Target, a bacterial methylated-DNA--protein-cysteine methyltransferase: MFWEKNIRDCNFQESDLIKAAYEQLQQYFEGRRKIFDLPLTPQGTEFQLKVWKALQQIPYGTTCSYKDIAEKVGNIKACRAIGMANNRNPIPIFIPCHRVIGADGKLVGYGGGLHIKKRLLEIENVKLKVK

Starting nanobody, numbered sequentially along the chain: EVQLAESGGGLVEPGGSLRLSCAASGRAFVIIGSGWGRQAPGKQRELVATIFMSGMIDYVDSVKGRFTISRDNAKNTVYLQMNSLKPEDTAVYYCNALLISGSLFMFSSWGQGTQVTVSS

Predicted complex (target, then binder):
Amino acid sequence: MFWEKNIRDCNFQESDLIKAAYEQLQQYFEGRRKIFDLPLTPQGTEFQLKVWKALQQIPYGTTCSYKDIAEKVGNIKACRAIGMANNRNPIPIFIPCHRVIGADGKLVGYGGGLHIKKRLLEIENVKLKVK
Amino acid sequence: EVQLAESGGGLVEPGGSLRLSCAASGRAFVIIGSGWGRQAPGKQRELVATIFMSGMIDYVDSVKGRFTISRDNAKNTVYLQMNSLKPEDTAVYYCNALLISGSLFMFSSWGQGTQVTVSS
Repeated sequence: MFWEKNIRDCNFQESDLIKAAYEQLQQYFEGRRKIFDLPLTPQGTEFQLKVWKALQQIPYGTTCSYKDIAEKVGNIKACRAIGMANNRNPIPIFIPCHRVIGADGKLVGYGGGLHIKKRLLEIENVKLKVK
Repeated sequence: EVQLAESGGGLVEPGGSLRLSCAASGRAFVIIGSGWGRQAPGKQRELVATIFMSGMIDYVDSVKGRFTISRDNAKNTVYLQMNSLKPEDTAVYYCNALLISGSLFMFSSWGQGTQVTVSS
């Protein structure tokens, strides 16, 4: 949530986007929203954009491995590079990089910390084996 | 861009209590989570309590039942009530916020820290 007193007088177009994002995030954290409806324009390399687009196709409450994403982007040998692109996701939660886990069900890298990734998956009712 | 200011640290006897405060200020942003981390001498910083924008709260096991996180949205302030303090709670306590900016860019911000010392 933006603090209500701090939303005044910022860029109006950014304020509208932030208000929509706040409302949808609140619904998500309360367990009432599964799909975000926001205009996402992340910036990155062509490869990063392919990875992030593939992440957006992972359904709520499900997970994929890096190998699964490698297949979706058409380069099955690129798992390490996909992991790096996943960790460079500039719009986490909205682009669900938290839904990518290790093939053994273990949490791997997350830019906001493993605590946050675990919490996001718990909101989505995903059970994890944590080392 | 966003500034977090902690207060309320100090010296306290074992079994005592302290209340930490963290006030947020700055340009327009959305705080999706607030919390407290701590760093004891010679150790890595650990996140001990988090409150999410829905009101959902997480604690690490070592502080459950003793620490209570809360917030006052009208004051842009998050609190950590620390009861039944133990010497192992001695650390610098840092306010933490997980934020969304105008381009939906997500980032974490930390305060400067406030010292909590629990000594017999």

All structures and binding effects below are model predictions, and experiments might show otherwise.

## Step 1

S34G+S54G+I100Y+L104V, spread over the three CDRs, gave a poorer predicted binder than the starting nanobody. Neither sequence settled into a reliable position on the target, so there were no contacts to explain the difference. The starting sequence remained the template.

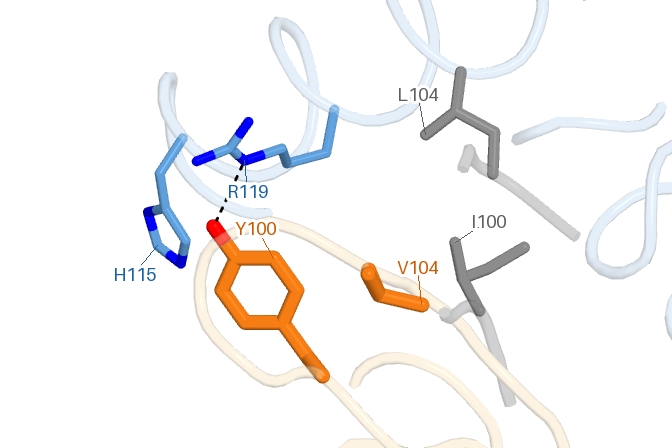
L104V and I100Y near target His115 and Arg119, with the old binder laid onto the new pose (in close-ups, old side chains are gray, new ones orange and target residues blue). The close-ups each come from a single predicted structure, whose polar contacts are dashed; the text goes by what most predictions agree on, which may be fewer bonds.

## Step 2

G33I+M53I was expected to enhance affinity greatly, and the nanobody now took up a defined pose. In CDR1, where glycine had offered no side chain, Ile33 packed against target Tyr110 and Ile116. In CDR2, Ile53 lay against Tyr22, Leu25 and Phe29 on a target helix. Branched hydrocarbon side chains suit such aromatic and aliphatic surfaces and probably anchored the two loops, though their separate contributions were unknown. This variant became the template.

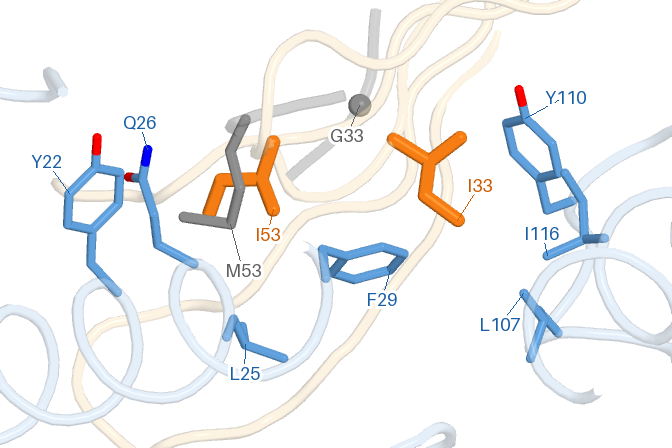
M53I and G33I with target Tyr22, Leu25, Phe29, Tyr110 and Ile116.

## Step 3

F29D+I33V+F52N+I100E was predicted to be very harmful, and the defined pose disappeared. In the template, binder Phe52 of CDR2 had rested on target Phe29, Ile116 and Arg119, and binder Ile100 of CDR3 on target Phe94. The nanobody's own Phe29, in CDR1, had only grazed the surface. Making these three residues polar or charged while shortening binder Ile33 plausibly removed too much nonpolar packing. The template was kept.

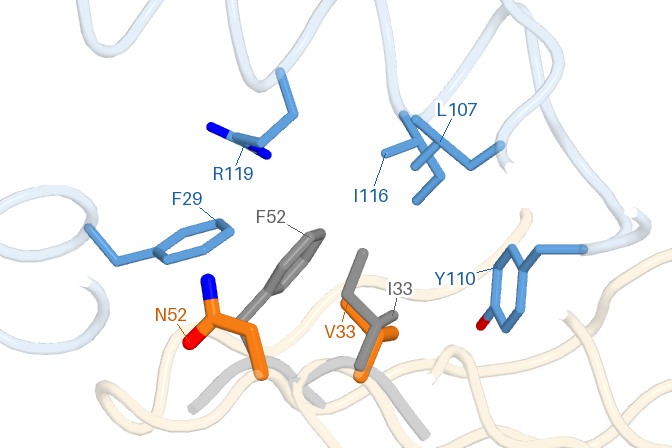
F52N and I33V laid onto the earlier design's pose, beside target Phe29, Tyr110, Ile116 and Arg119.

## Step 4

The CDR2 pair F52Y+S54D was predicted to be harmless, with no clear gain either. Binder Tyr52 met the same three target residues as the phenylalanine, suggesting that the ring mattered and an added hydroxyl was tolerated. Binder Asp54 touched target Phe29 as the serine had, without forming a salt bridge. A contact between binder Ala28 and target Asn6 was lost. Neither mutation was carried forward.

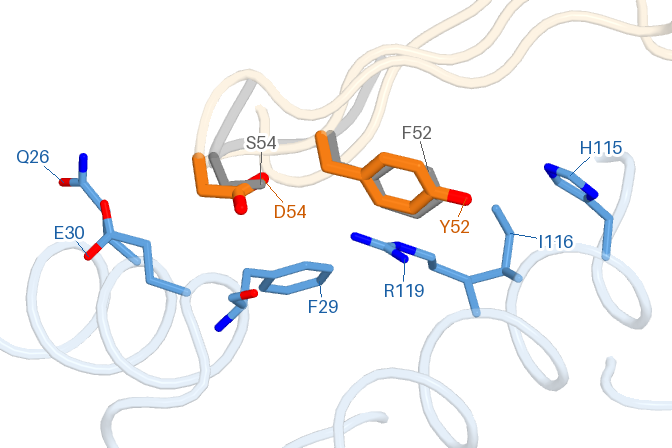
F52Y and S54D with target Phe29, Glu30, Ile116 and Arg119.

## Step 5

With I100P+S108R in CDR3, the nanobody was a poorer predicted binder. Proline at binder position 100 lost the contact with target Phe94. Binder Ser108 had packed on target Gly109 and Tyr110 and hydrogen-bonded to the Gly109 backbone, whereas the much longer arginine bonded to the backbone of target Gly112.

The pose shifted, giving CDR2 new contacts while CDR1 lost its hold on target Trp3, Asn6 and Tyr110. The gains apparently did not cover the losses, and the template stood.

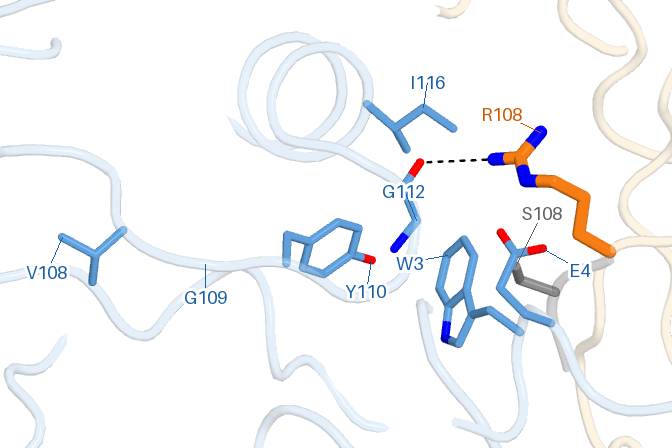
S108R with target Gly109, Tyr110 and Gly112.

## Step 6

A28G+G102A left predicted affinity essentially unchanged. In CDR1, removing the methyl group of Ala28 gave up packing on target Asn6. In CDR3, adding one at position 102 turned a glancing approach into packing on target Glu14. Elsewhere, binder Phe105 gained contact with target Ile91 while binder Met106 lost it. These small exchanges seemed to balance, and the template was retained.

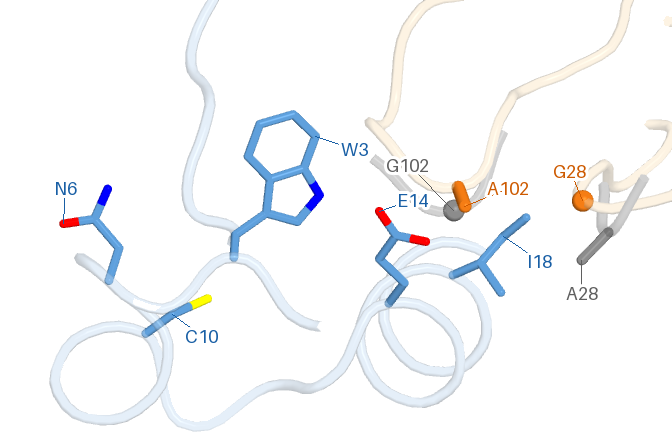
A28G and G102A with target Asn6, Glu14 and Ile18.

## Step 7

S54F+L104V was expected to reduce affinity sharply. In CDR2, Phe54 reached target Tyr22, Leu25, Gln26 and Phe29, where serine had touched only the last. In CDR3, however, Leu104 had fitted against target Leu17, Leu38 and Pro39, and the shorter valine found no lasting partner. The pose moved and several CDR1 contacts were lost. The bulky ring may have displaced the nanobody, or the valine may have released an anchor. Both mutations were dropped.

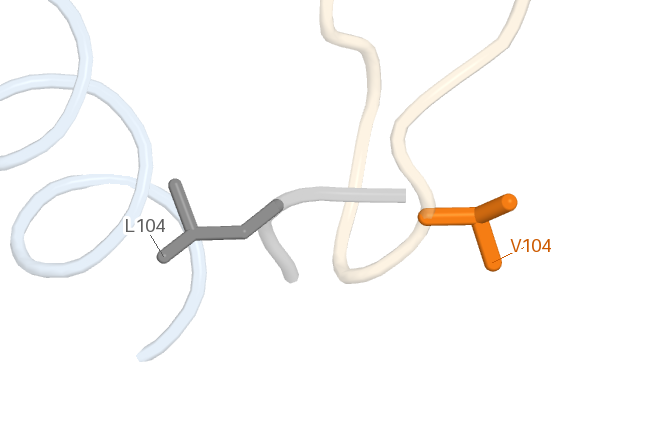
L104V with the old binder laid onto the new pose and no target residue close enough to be drawn.

## Step 8

A28G+F52Y+D58E+G102P produced a poorer predicted binder. In CDR2, Asp58 had hydrogen-bonded to target His115 and formed a salt bridge with target Arg119. Glutamate, one carbon longer, kept the bridge but lost the histidine. Binder Tyr52 preserved its contacts, while Gly28 and Pro102 only brushed the target.

Binder Asn96 also lost its hydrogen bond to the backbone of target Gly111. The two missing bonds may have mattered in this pose, but no single mutation could be blamed. The template did not change.

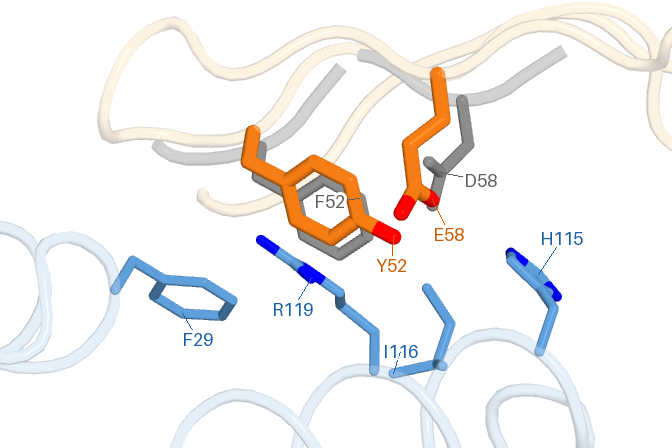
F52Y and D58E with target Phe29, His115, Ile116 and Arg119.

## Step 9

S54N+G102V+L104Y+F105P was predicted to be harmful. Binder Asn54 added a hydrogen bond to the backbone of target Phe29, and binder Val102 packed on target Ile18. Further along CDR3, Tyr104 left the leucine's nonpolar site, and Pro105 lay on target Phe2 and Trp3 instead of Pro90, the phenylalanine's partner. The pose shifted, and the displaced CDR3 contacts probably outweighed the additions. The variant was set aside.

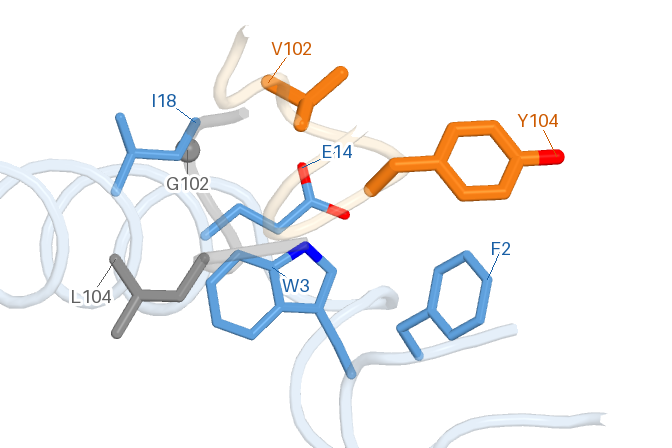
L104Y and G102V near target Phe2, Trp3, Glu14 and Ile18, with the old binder laid onto the new pose.

## Step 10

A much poorer predicted binder came from I33H+S34N+S54F+N96D. Binder His33 still met target Ile116 but no longer Tyr110, and its neighbor Asn34 made no stable contact. At the base of CDR3, Asp96 lost both the packing on target Tyr110 and the bond to the Gly111 backbone that asparagine had made, possibly because a carboxylate cannot donate a hydrogen bond as an amide does.

Binder Phe54 touched only target Phe29 this time. The pose moved, and binder Ile53 slipped off target Leu25. The template was left as it was.

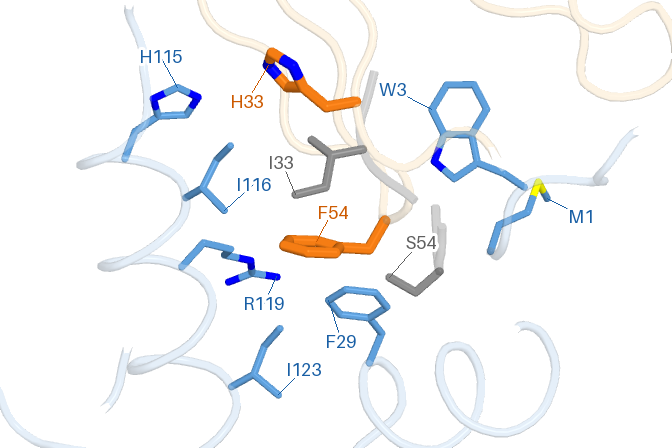
S54F and I33H with target Phe29, Ile116 and Arg119.

## Step 11

V30Y+M56F+I100L+G102P was predicted to be helpful. In CDR1, Tyr30 kept the valine's contacts with target Ile18 and Tyr22 but left Trp3. In CDR2, Phe56 replaced methionine against target Arg119, a charged group that aromatic rings suit well. In CDR3, Leu100 packed on target Ile18, Ala21 and Tyr22 instead of Phe94, and Pro102 now settled on Ile18.

The pose shifted, bringing binder Ile32 onto target Tyr22 and binder Thr50 onto target His115, while binder Ile33 left target Tyr110 and binder Phe52 left target Ile116. Fuller coverage of the helix around target Ile18 and Tyr22 was a likely source of the gain. All four mutations entered the template.

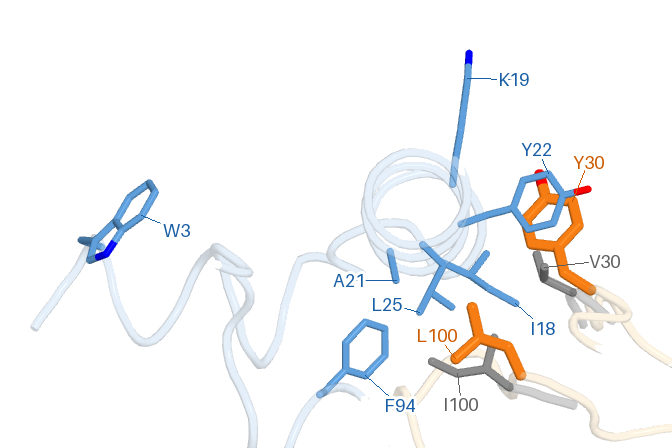
V30Y and I100L with target Ile18, Lys19, Ala21, Tyr22 and Phe94.

## Step 12

S54D+D58E+S101I+S108I gave a better predicted binder. Binder Asp54 stayed on target Phe29 and formed a salt bridge with target Arg119, which it had not done in step 4. Binder Ile108 packed on target Gly112, whereas serine had made no stable contact in the current template. These two additions could account for the improvement, although neither was tested alone.

Binder Ile101 only skimmed target Ile18, like the serine before it. Binder Asp58 had already lost its partners, and Glu58 sat near the like-charged target Glu122, so it may simply have been carried along. This variant became the template.

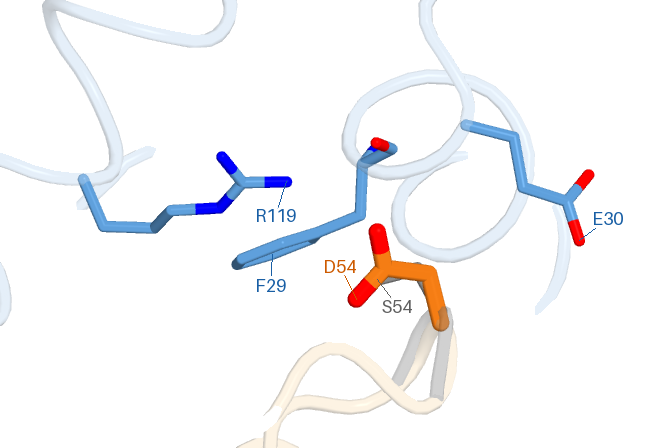
S54D with target Phe29, Glu30 and Arg119.

## Step 13

R27W+Y30I+I33L+L104D was expected to reduce affinity substantially. Binder Leu104 had packed on target Leu17, Ala21 and Leu38. Aspartate, costly to bury among such side chains, left that site and only grazed target Pro90. In CDR1, Ile30 lost the tyrosine's contact with target Lys19, Leu33 lost the isoleucine's contact with target Phe29, and position 27 had no steady partner before or after. The pose shifted, weakening the packing of binder Ile32 and Ile53 on the helix. The template was kept.

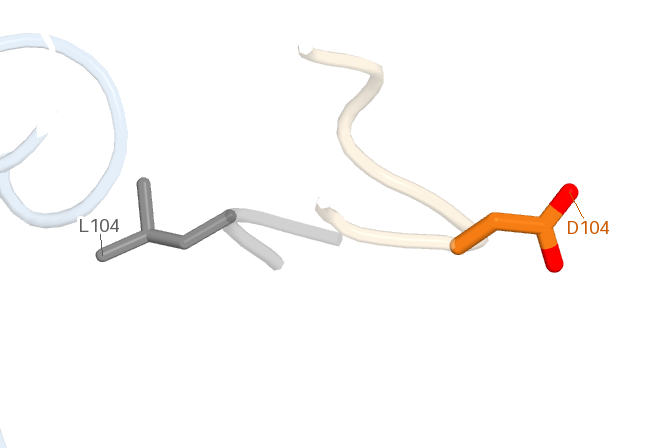
L104D with the old binder laid onto the new pose and no target residue near enough to be drawn.

## Step 14

Y30D+D54P was predicted to be severely harmful, leaving no dependable pose. Binder Tyr30 had covered target Ile18, Lys19 and Tyr22, a largely nonpolar surface ill suited to a small charged side chain. Proline at binder position 54 removed the charge that paired with target Arg119 and may also have strained CDR2. Either change could have been responsible, and neither was adopted.

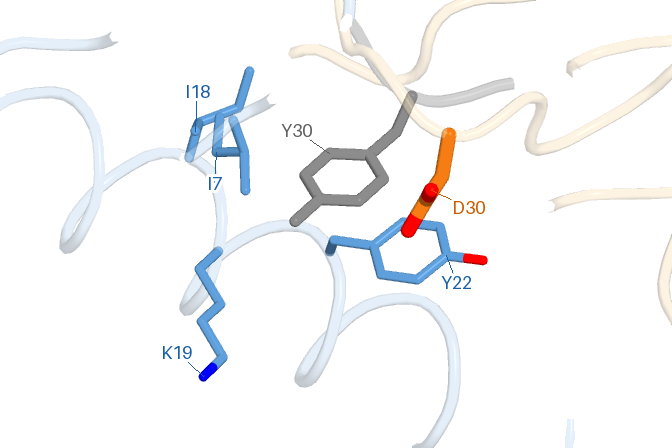
Y30D laid onto the earlier design's pose, beside target Ile18, Lys19 and Tyr22.

## Step 15

G26N+F52K+L100I+M106F yielded a far poorer predicted binder, again without a defined pose. Binder Met106 in CDR3 had nestled among target Leu25, Pro92, Ile93 and Phe94, with a backbone-to-backbone hydrogen bond to Pro90, and a rigid ring may not have fitted there. Binder Lys52 put a positive charge where phenylalanine had lain against target Phe29 and Arg119. Binder Ile100 altered a side chain that had packed on the helix, while Gly26 in CDR1 had had no stable contact to lose. The template stood.

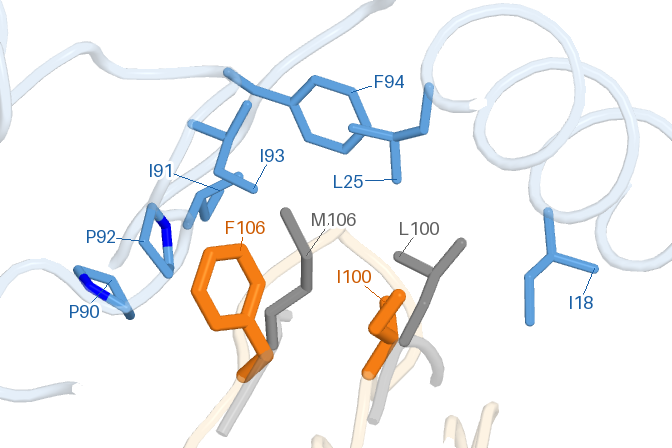
M106F and L100I laid onto the earlier design's pose, beside target Ile18, Leu25, Pro92, Ile93 and Phe94.

## Final design

The best design was the template from step 12, carrying V30Y+G33I+M53I+S54D+M56F+D58E+I100L+S101I+G102P+S108I. It was a far better predicted binder than the starting nanobody and had a confidently modelled interface.

Final sequence: EVQLAESGGGLVEPGGSLRLSCAASGRAFYIIISGWGRQAPGKQRELVATIFIDGFIEYVDSVKGRFTISRDNAKNTVYLQMNSLKPEDTAVYYCNALLLIPSLFMFISWGQGTQVTVSS

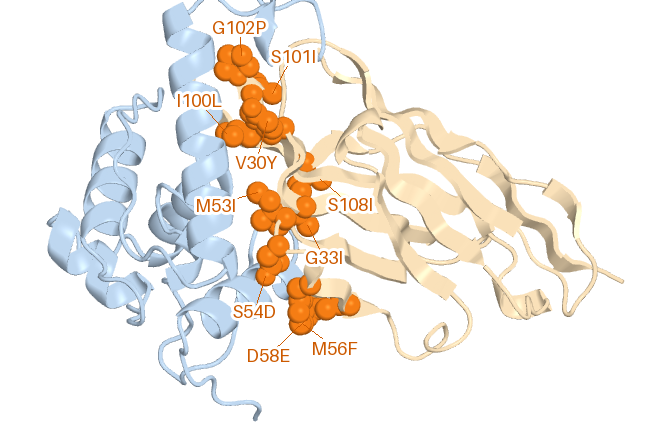
The whole final complex, with the target in pale blue, the binder in pale orange and side chains that differ from the start as orange spheres.

## What the predictions favored

The predictions favored broad nonpolar coverage of the target helix from Leu17 to Phe29. Binder Tyr30, Leu100 and Pro102 gathered around target Ile18, while binder Ile32 and Ile53 covered target Tyr22, Leu25 and Phe29. Binder Ile33 spanned target Phe29 and Ile116. In CDR3, Leu104 lay against target Leu17, Ala21 and Leu38, while Phe105 and the flexible Met106 lined the target loop from Pro90 to Phe94.

On the second target helix, Arg119 was best served by aromatic rings at binder positions 52 and 56 and an aspartate at 54. Binder Leu47, in the framework, and Thr50 packed on target His115.

Mutations were always made in groups, so the cautions are inferences. Every variant that replaced binder Ile33 or Leu104 was a poorer predicted binder, even when the replacements were similar aliphatic residues. The predictions also disfavored combinations with aspartate at binder position 30, asparagine or lysine at 52, phenylalanine or proline at 54, proline or glutamate at 100, or phenylalanine at 106. Overall, they favored closely fitting hydrophobic side chains on the target's nonpolar surface, with a negative charge placed where it could pair with target Arg119.